A lone tryptophan stands among the many charged side chains of a largely helical site on the target, a tetratricopeptide repeat protein from Actinomyces.

Target sequence: MLTDYLRVLGPDHPSTLKTRDNLVEGLHVADRFDEAASVYRSILEARLSSSDPDDPDVLDARDDLAWALGRAECFDEALAEYLKLIADYERVMGVDDPDTLTARNNYICTLKNSGKIVEAVALYRELLSDVERALGADDEFAQEIAQRLGEWEL

The starting minibinder had 64 residues: MTEEQKEKIIELIEKLLKKAYEIAEEYKEAVKSGASEEELDSYMKEFKKTMHRIIDLLAELKKN

Computed backbone of the complex, before any changes:
């Protein structure tokens, strides 16, 4: 999965690494997000067996799972996971941490894709303001949010 | 989607691809310098997040 993305990036791909071999097949360009969710669930279970639930690596695995579930259109499960995850990120990492802001972005995009567009637009405006304050208006993440928000309001 | 909007999304994708490449190069240098597994996993986490953002943007272009 990661290997496929590295092949897409061109001849300067990083060498094959063990960590890459454990990355989710859901990063593949094809429609394999239900398989990605299964892999991320296994990774999450493994990390929970060896780490505190508040460990950043556990939170990261939860984010990956929720992302894959949303891409697979398992919206109810993805949204429920994101709400719990955002609360935990805010408590553990803080409201301005890039991981917290990323989880909020993924939740809102999933919300929009589930058909709750009015709510998603309102939340995305709020997120844009927070990202611009925390990371700067010229940050590529802020620019991405602004562009997508403009598309959603059409 | 307007052509201007598509061009902006493509521009963001290109910036993110450059970021992904830079992270991969930093990872290679960290491996050479004997970085800990935790440091190496941090690079891979950032790379993965960057790729997720790229995938999401590509999906938006494909819908339009």
């Amino acid at each position: 999965m990661l290997t496929d993305y590295l092949r897409v990036l061109g001849p300067d791909h990083p060498s094959t690494l063990k960590t890459r071999d454990n990355l989710v097949e859901g990063l593949h360009v094809a429609d394999r997000f239900d398989e990605a969710a299964s892999v991320y669930r296994s990774i999450l279970e493994a990390r929970l067996s060896s780490s505190d639930p508040d460990d950043p690596d556990v939170l990261d695995a939860r984010d990956d799972l929720a992302w894959a579930l949303g891409r697979a259109e398992c919206f109810d499960e993805a949204l429920a996971e994101y709400l719990k995850l955002i609360a935990d990120y805010e408590r553990v990492m803080g409201v301005d941490d890039p991981d917290t802001l990323t989880a909020r972005n993924n939740y809102i995009c999933t919300l929009k894709n589930s058909g709750k567009i009015v709510e998603a637009v309102a939340l995305y405006r709020e997120l844009l303001s927070d990202v611009e304050r925390a990371l700067g208006a010229d940050d590529e993440f802020a620019q991405e949010i602004a562009q997508r928000l403009g598309e959603w309001e059409l | 989607m307007t052509e201007e909007q598509k061009e902006k999304i493509i521009e963001l994708i290109e910036k993110l691809l450059k970021k992904a490449y830079e992270i991969a190069e930093e990872y290679k240098e960290a491996v050479k310098s004997g970085a800990s597994e935790e440091e190496l996993d941090s690079y891979m986490k950032e790379f993965k997040k960057t790729m997720h953002r790229i995938i999401d943007l590509l999906a938006e272009l494909k819908k339009n």

All structures and binding effects here were computed, not measured, and may be mistaken. Each candidate changed the running best and replaced it only if superior; otherwise its changes were dropped. Changed residues are always the binder's, and their contact partners are the target's.

## Candidate 1: position 48

Arginine replaced Lys48 in the second helix of the starting design, which had no reliable pose. The result was superior by the score and became the running best. Arg48 lay against target Tyr40 and Asp64 and formed salt bridges with Asp60 and Asp64. Its broad guanidinium group probably served both carboxylates better than lysine's single amine could.

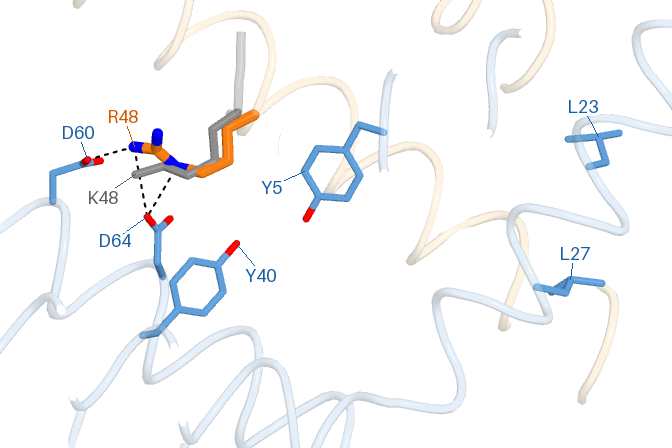
Arginine in place of Lys48 near target Tyr40, Asp60 and Asp64, with the old side chain gray, the new orange and target residues blue. Each close-up shows one of several predicted models, with close polar atoms joined by dashes; only those that persist from model to model count as bonds in the text.

## Candidate 2: positions 13 and 47

Phenylalanine replaced Ile13, which touched target Leu23, and tryptophan replaced Phe47, which rested on Leu2, Tyr5, Leu6 and Leu9. This candidate was inferior. In a shifted pose, Phe13 had no steady partner and Trp47 lay against Glu25. The larger rings may have fitted the hydrophobic patch poorly.

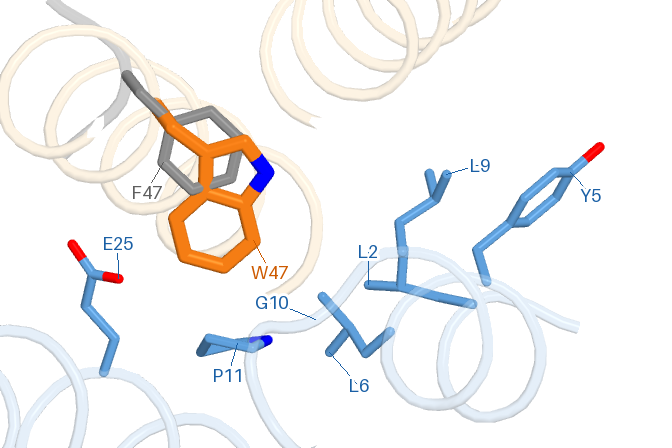
Tryptophan in place of Phe47, with target Leu2, Tyr5, Leu6, Leu9 and Glu25.

## Candidate 3: positions 41 and 60

Lysine replaced Asp41, which had no stable contact, and aspartate replaced Glu60, which paired with target Arg148. The design proved superior and became the running best. The pose moved: Lys41 bridged to Asp57, Asp60 kept Arg148, and binder Leu17 reached target Tyr5. The added charge pair plausibly helped, though neither change was tested alone.

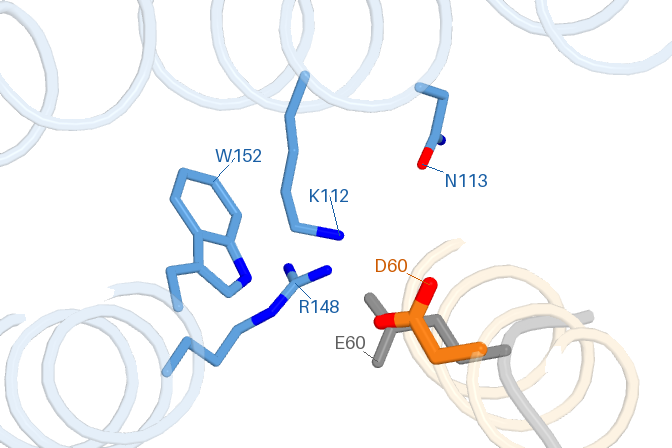
Aspartate in place of Glu60, with target Lys112, Asn113 and Arg148.

## Candidate 4: position 53

Aspartate replaced Arg53, the salt-bridge partner of target Glu144. By the score this was far inferior, and no dependable pose remained. The charge reversal presumably turned attraction into repulsion.

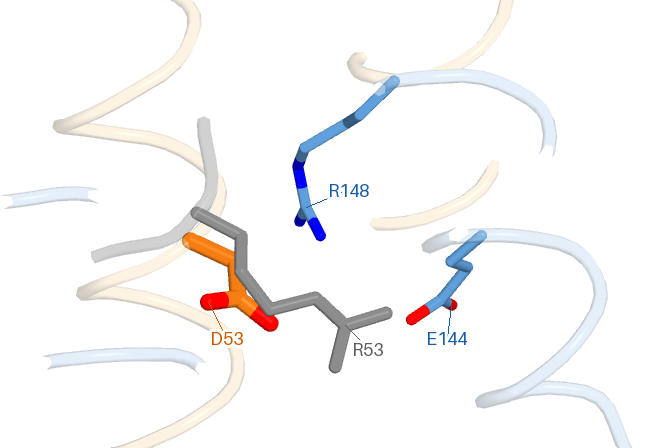
Aspartate in place of Arg53, with target Glu144 and Arg148.

## Candidate 5: positions 59 and 60

Arginine replaced Ala59, which grazed target Arg71, and glutamine replaced Asp60, which bridged to Arg148. The candidate was far inferior and lacked a reliable pose. Adding positive charge and removing negative charge beside target arginines could each have hurt.

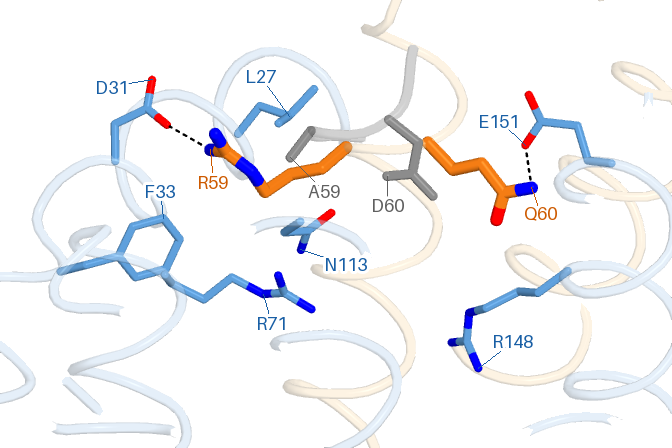
Arginine in place of Ala59 and glutamine in place of Asp60, with target Arg71 and Arg148.

## Candidate 6: positions 21 and 58

Lysine replaced Tyr21 and valine replaced Leu58, residues that had touched target Leu9 and Leu2, respectively. The score was essentially unchanged. Lys21 found no partner, while Val58 met Leu23 and Leu27 in a shifted pose, perhaps trading one hydrophobic contact for another.

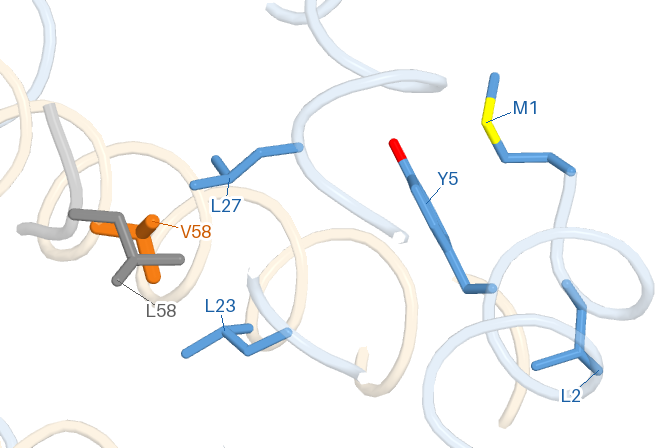
Valine in place of Leu58, with target Leu2, Leu23 and Leu27.

## Candidate 7: positions 44 and 62

Alanine replaced Met44, which lay on target Thr19, and arginine replaced Lys62, which brushed Asp31. The design was level with the running best. The pose shifted and Ala44 lost contact, but Arg62 touched Leu27 and bridged to Asp31, possibly compensating.

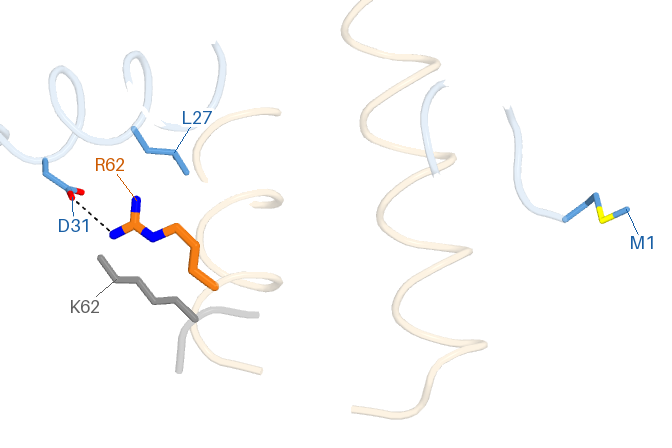
Arginine in place of Lys62, with target Leu27 and Asp31.

## Candidate 8: position 24

Methionine replaced Ala24, a first-helix residue without a steady partner. The score hardly moved. Although the pose shifted, Met24 also made no lasting contact, suggesting a position outside the interface.

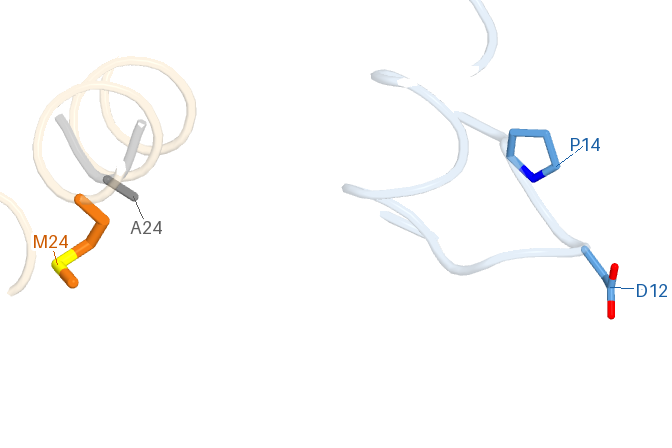
Methionine in place of Ala24, with target Asp12 and Pro14.

## Candidate 9: positions 8 and 48

Glycine replaced Lys8, which skimmed target Gln147, and tyrosine replaced Arg48, which bridged to target Asp60 and Asp64. The outcome was far inferior, with no trustworthy pose. Tyrosine cannot supply those salt bridges, and glycine may also have loosened the first helix.

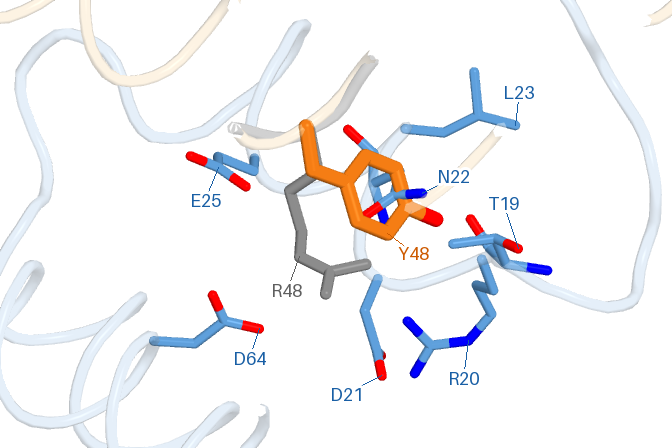
Tyrosine in place of Arg48, laid onto the earlier pose, with target Arg20, Asp21 and Asp64.

## Candidate 10: position 37

Glutamine replaced Glu37, which had no regular partner. This scored about the same. Gln37 was equally unengaged in a shifted pose, so the charge apparently mattered little here.

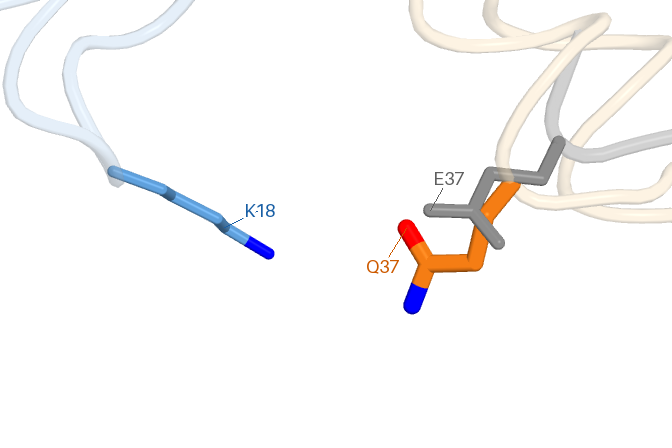
Glutamine in place of Glu37, with target Lys18.

## Candidate 11: positions 27 and 47

Histidine replaced Tyr27, which touched target Pro14 and Thr16, and tyrosine replaced Phe47, then on Leu9. The result was comparable to the running best. His27 lost contact, but as the pose moved Tyr47 took up Pro14 and binder Met51 took up Leu9, which may have balanced the losses.

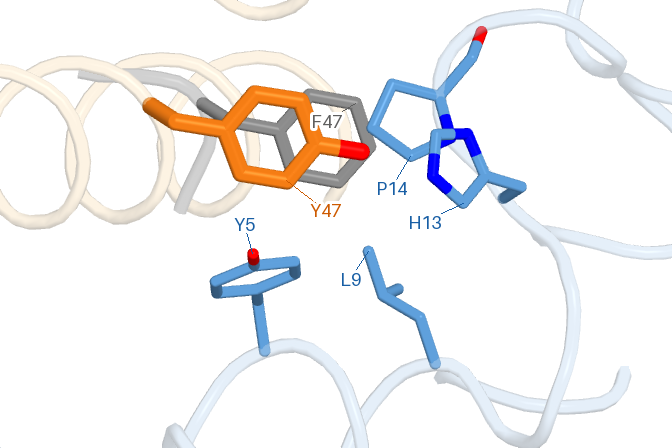
Tyrosine in place of Phe47, with target Tyr5, Leu9 and Pro14.

## Candidate 12: position 15

Arginine replaced Lys15, which lightly touched target Glu140 and Gln143. The score showed no real difference. The pose shifted and Arg15 held no steady contact, so the original touch probably contributed little.

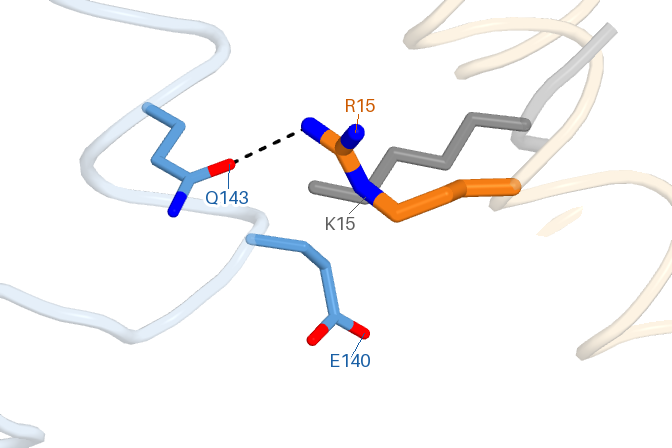
Arginine in place of Lys15, with target Glu140 and Gln143.

## Candidate 13: positions 5 and 47

Asparagine replaced Gln5, which grazed target Glu151 and Leu154, and lysine replaced Phe47, still on Leu9. Superior by the score, this became the running best. Asn5 settled against Glu151, and Lys47 formed a salt bridge with Glu25. In the new pose, binder Glu37 reached Pro14 and binder Lys41 reached Asp12 and Leu17, while contacts with target Tyr5 and Phe33 disappeared. Lysine offered Glu25 a charge that no aromatic residue could, a plausible benefit, although Asn5 may share the credit.

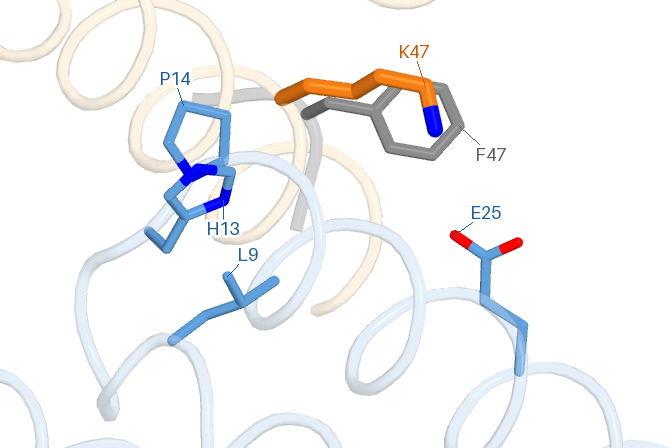
Lysine in place of Phe47, with target Leu9, Pro14 and Glu25.

## Candidate 14: positions 5 and 28

Methionine replaced Asn5, which rested on target Glu151, and aspartate replaced the unengaged Lys28. The candidate was inferior. Met5 touched Glu151 and Leu154, and Asp28 bridged to Lys18, but binder Lys41, Met44 and Arg48 each lost a contact. Those losses may have outweighed the gains.

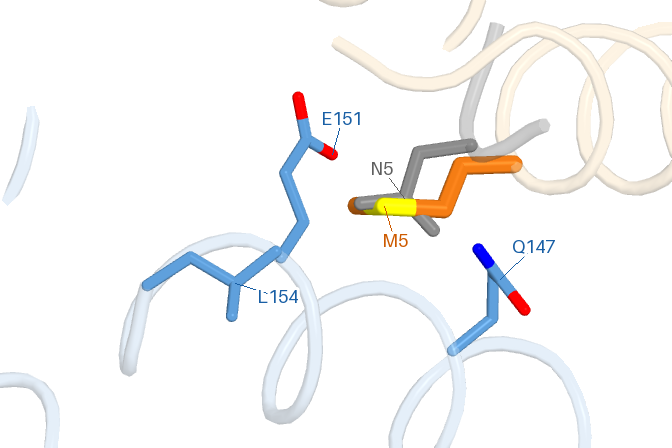
Methionine in place of Asn5, with target Gln147, Glu151 and Leu154.

## Candidate 15: positions 52 and 57

Asparagine replaced His52, which hydrogen-bonded to target Tyr40 and nestled against it, Asp64 and Trp67; glutamate replaced Leu57, which lay on Arg148. The design was far inferior and had no credible pose. Losing the histidine ring among aromatic neighbors may explain this, as may putting an acid near target Glu144.

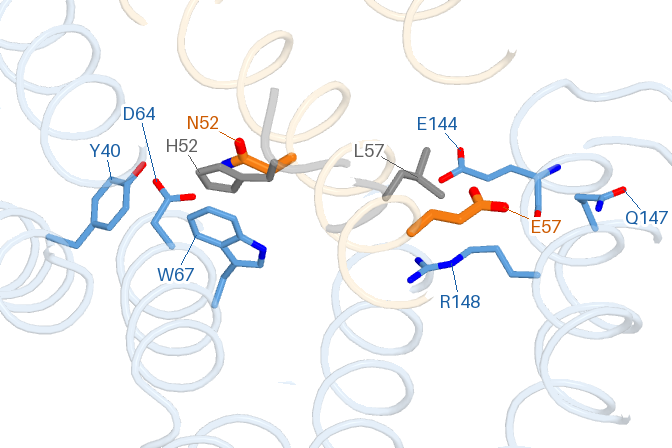
Asparagine in place of His52 and glutamate in place of Leu57, laid onto the earlier pose, with target Tyr40, Trp67, Glu144 and Arg148.

## Candidate 16: positions 44 and 49

Alanine replaced Met44, now against target Leu17 and Lys18, and tyrosine replaced Lys49, which bridged to target Asp60, Asp63 and Asp64. This was far inferior, leaving no reliable pose. Removing a cation from the acidic cluster was the likelier cause, since Ala44 had been tolerated before, albeit in another pose and pairing.

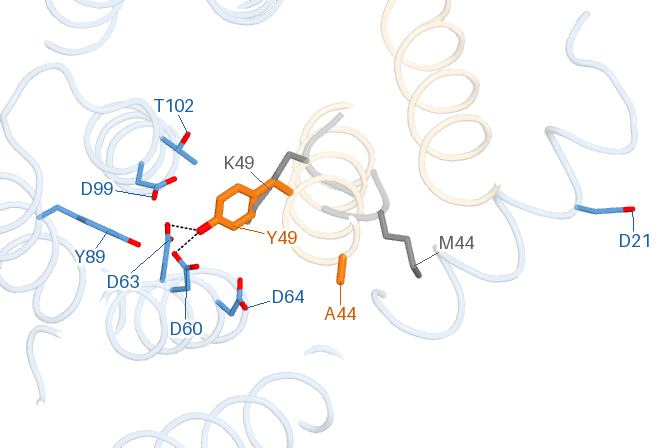
Tyrosine in place of Lys49 and alanine in place of Met44, with target Asp21, Asp60, Asp63 and Asp64.

## Candidate 17: positions 49 and 56

Tyrosine again replaced the aspartate-bound Lys49, and glutamate replaced Asp56, which engaged target Trp67 and Arg71. By the score, the pair was far inferior. Tyr49 hydrogen-bonded to target Asp60 and Asp63, while Glu56 kept both partners and added Cys109 and Asn113. Neutral hydrogen bonds apparently could not replace lysine's salt bridges, though this change was never isolated.

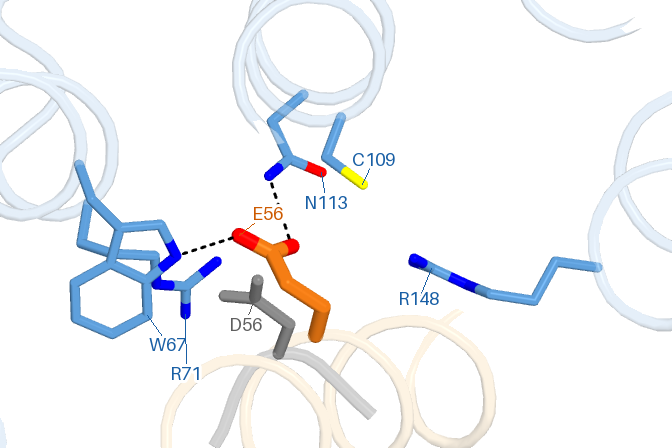
Glutamate in place of Asp56, with target Trp67, Arg71, Cys109 and Asn113.

## Candidate 18: positions 51 and 57

Phenylalanine replaced Met51, which brushed target Glu25, and methionine replaced Leu57, the neighbor of Arg148. The result was inferior. Phe51 reached Leu6, Leu9 and Glu25, and Met57 moved to Glu144. Binder Glu37 and Lys41 lost their hold around target Asp12, Pro14 and Leu17, perhaps costing more than the new contacts returned.

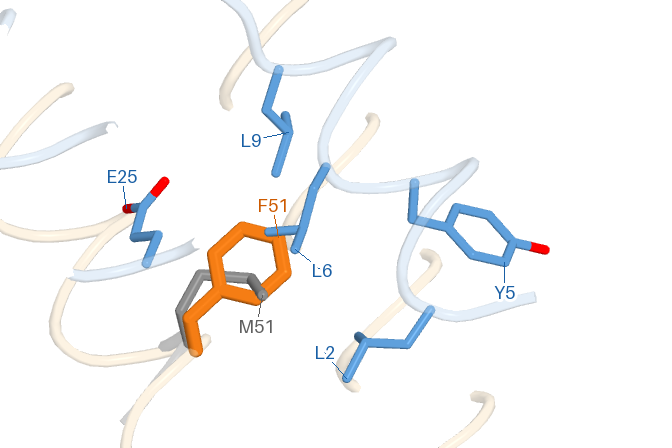
Phenylalanine in place of Met51, with target Leu6, Leu9 and Glu25.

## Candidate 19: positions 5 and 37

Methionine replaced Asn5, beside target Glu151, and threonine replaced Glu37, which lay on Pro14. This candidate scored as inferior. Met5 again added Leu154, Thr37 only skimmed Asp12 and Pro14, and binder Asp56 no longer pressed against Trp67. Both inferior pairings at position 5 shared methionine, but its own contacts did not explain why.

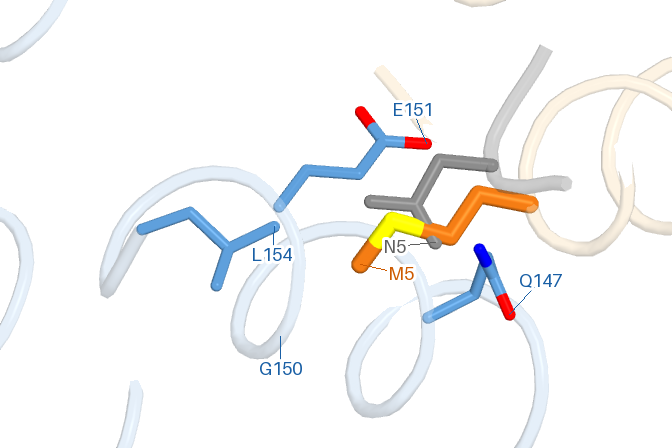
Methionine in place of Asn5, with target Gln147, Glu151 and Leu154.

## The resulting design

Candidate 13 was the overall best, far superior to the start by the score and with a confidently predicted interface. It carried Asn5, Lys41, Lys47, Arg48 and Asp60.

Final sequence: MTEENKEKIIELIEKLLKKAYEIAEEYKEAVKSGASEEELKSYMKEKRKTMHRIIDLLADLKKN

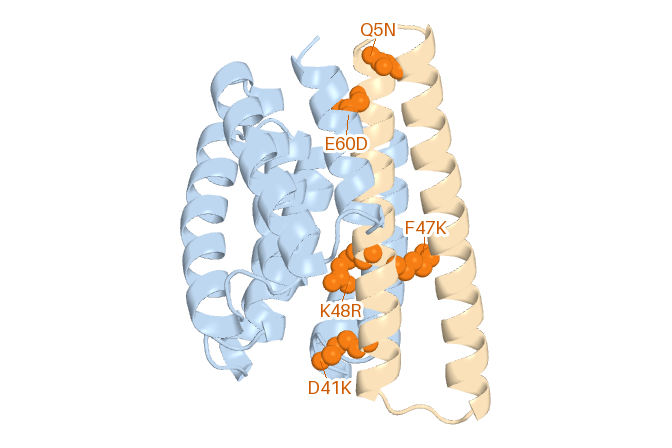
The final complex, with the target pale blue, the binder pale orange and side chains that differ from the start as orange spheres.

The predictions favored a second helix that matched the target's charges. Binder Arg48 and Lys49 served the cluster of target Asp60, Asp63 and Asp64, and binder Arg53 paired with Glu144; positions 48 and 53 had the clearest evidence, from single changes. Lysines at binder positions 41, 45 and 47 met target Asp57, Asp99 and Glu25. Where the target turned basic, aspartates at binder positions 56 and 60 faced Arg71 and Arg148.

Among these charges, the modelled interface placed binder His52 against target Tyr40 and Trp67, with hydrophobic binder residues Met44, Ile55 and Leu57 on target Leu17, Trp67 and Arg148, respectively. The first helix lay along target Glu140 to Glu151, where the favored design had a small polar residue at position 5.

The predictions argued against reversing the charge at binder position 53 and, less directly, against neutralizing positions 48, 49 or 60. Larger aromatic rings aimed at the target's N-terminal leucines brought no predicted gain in binding.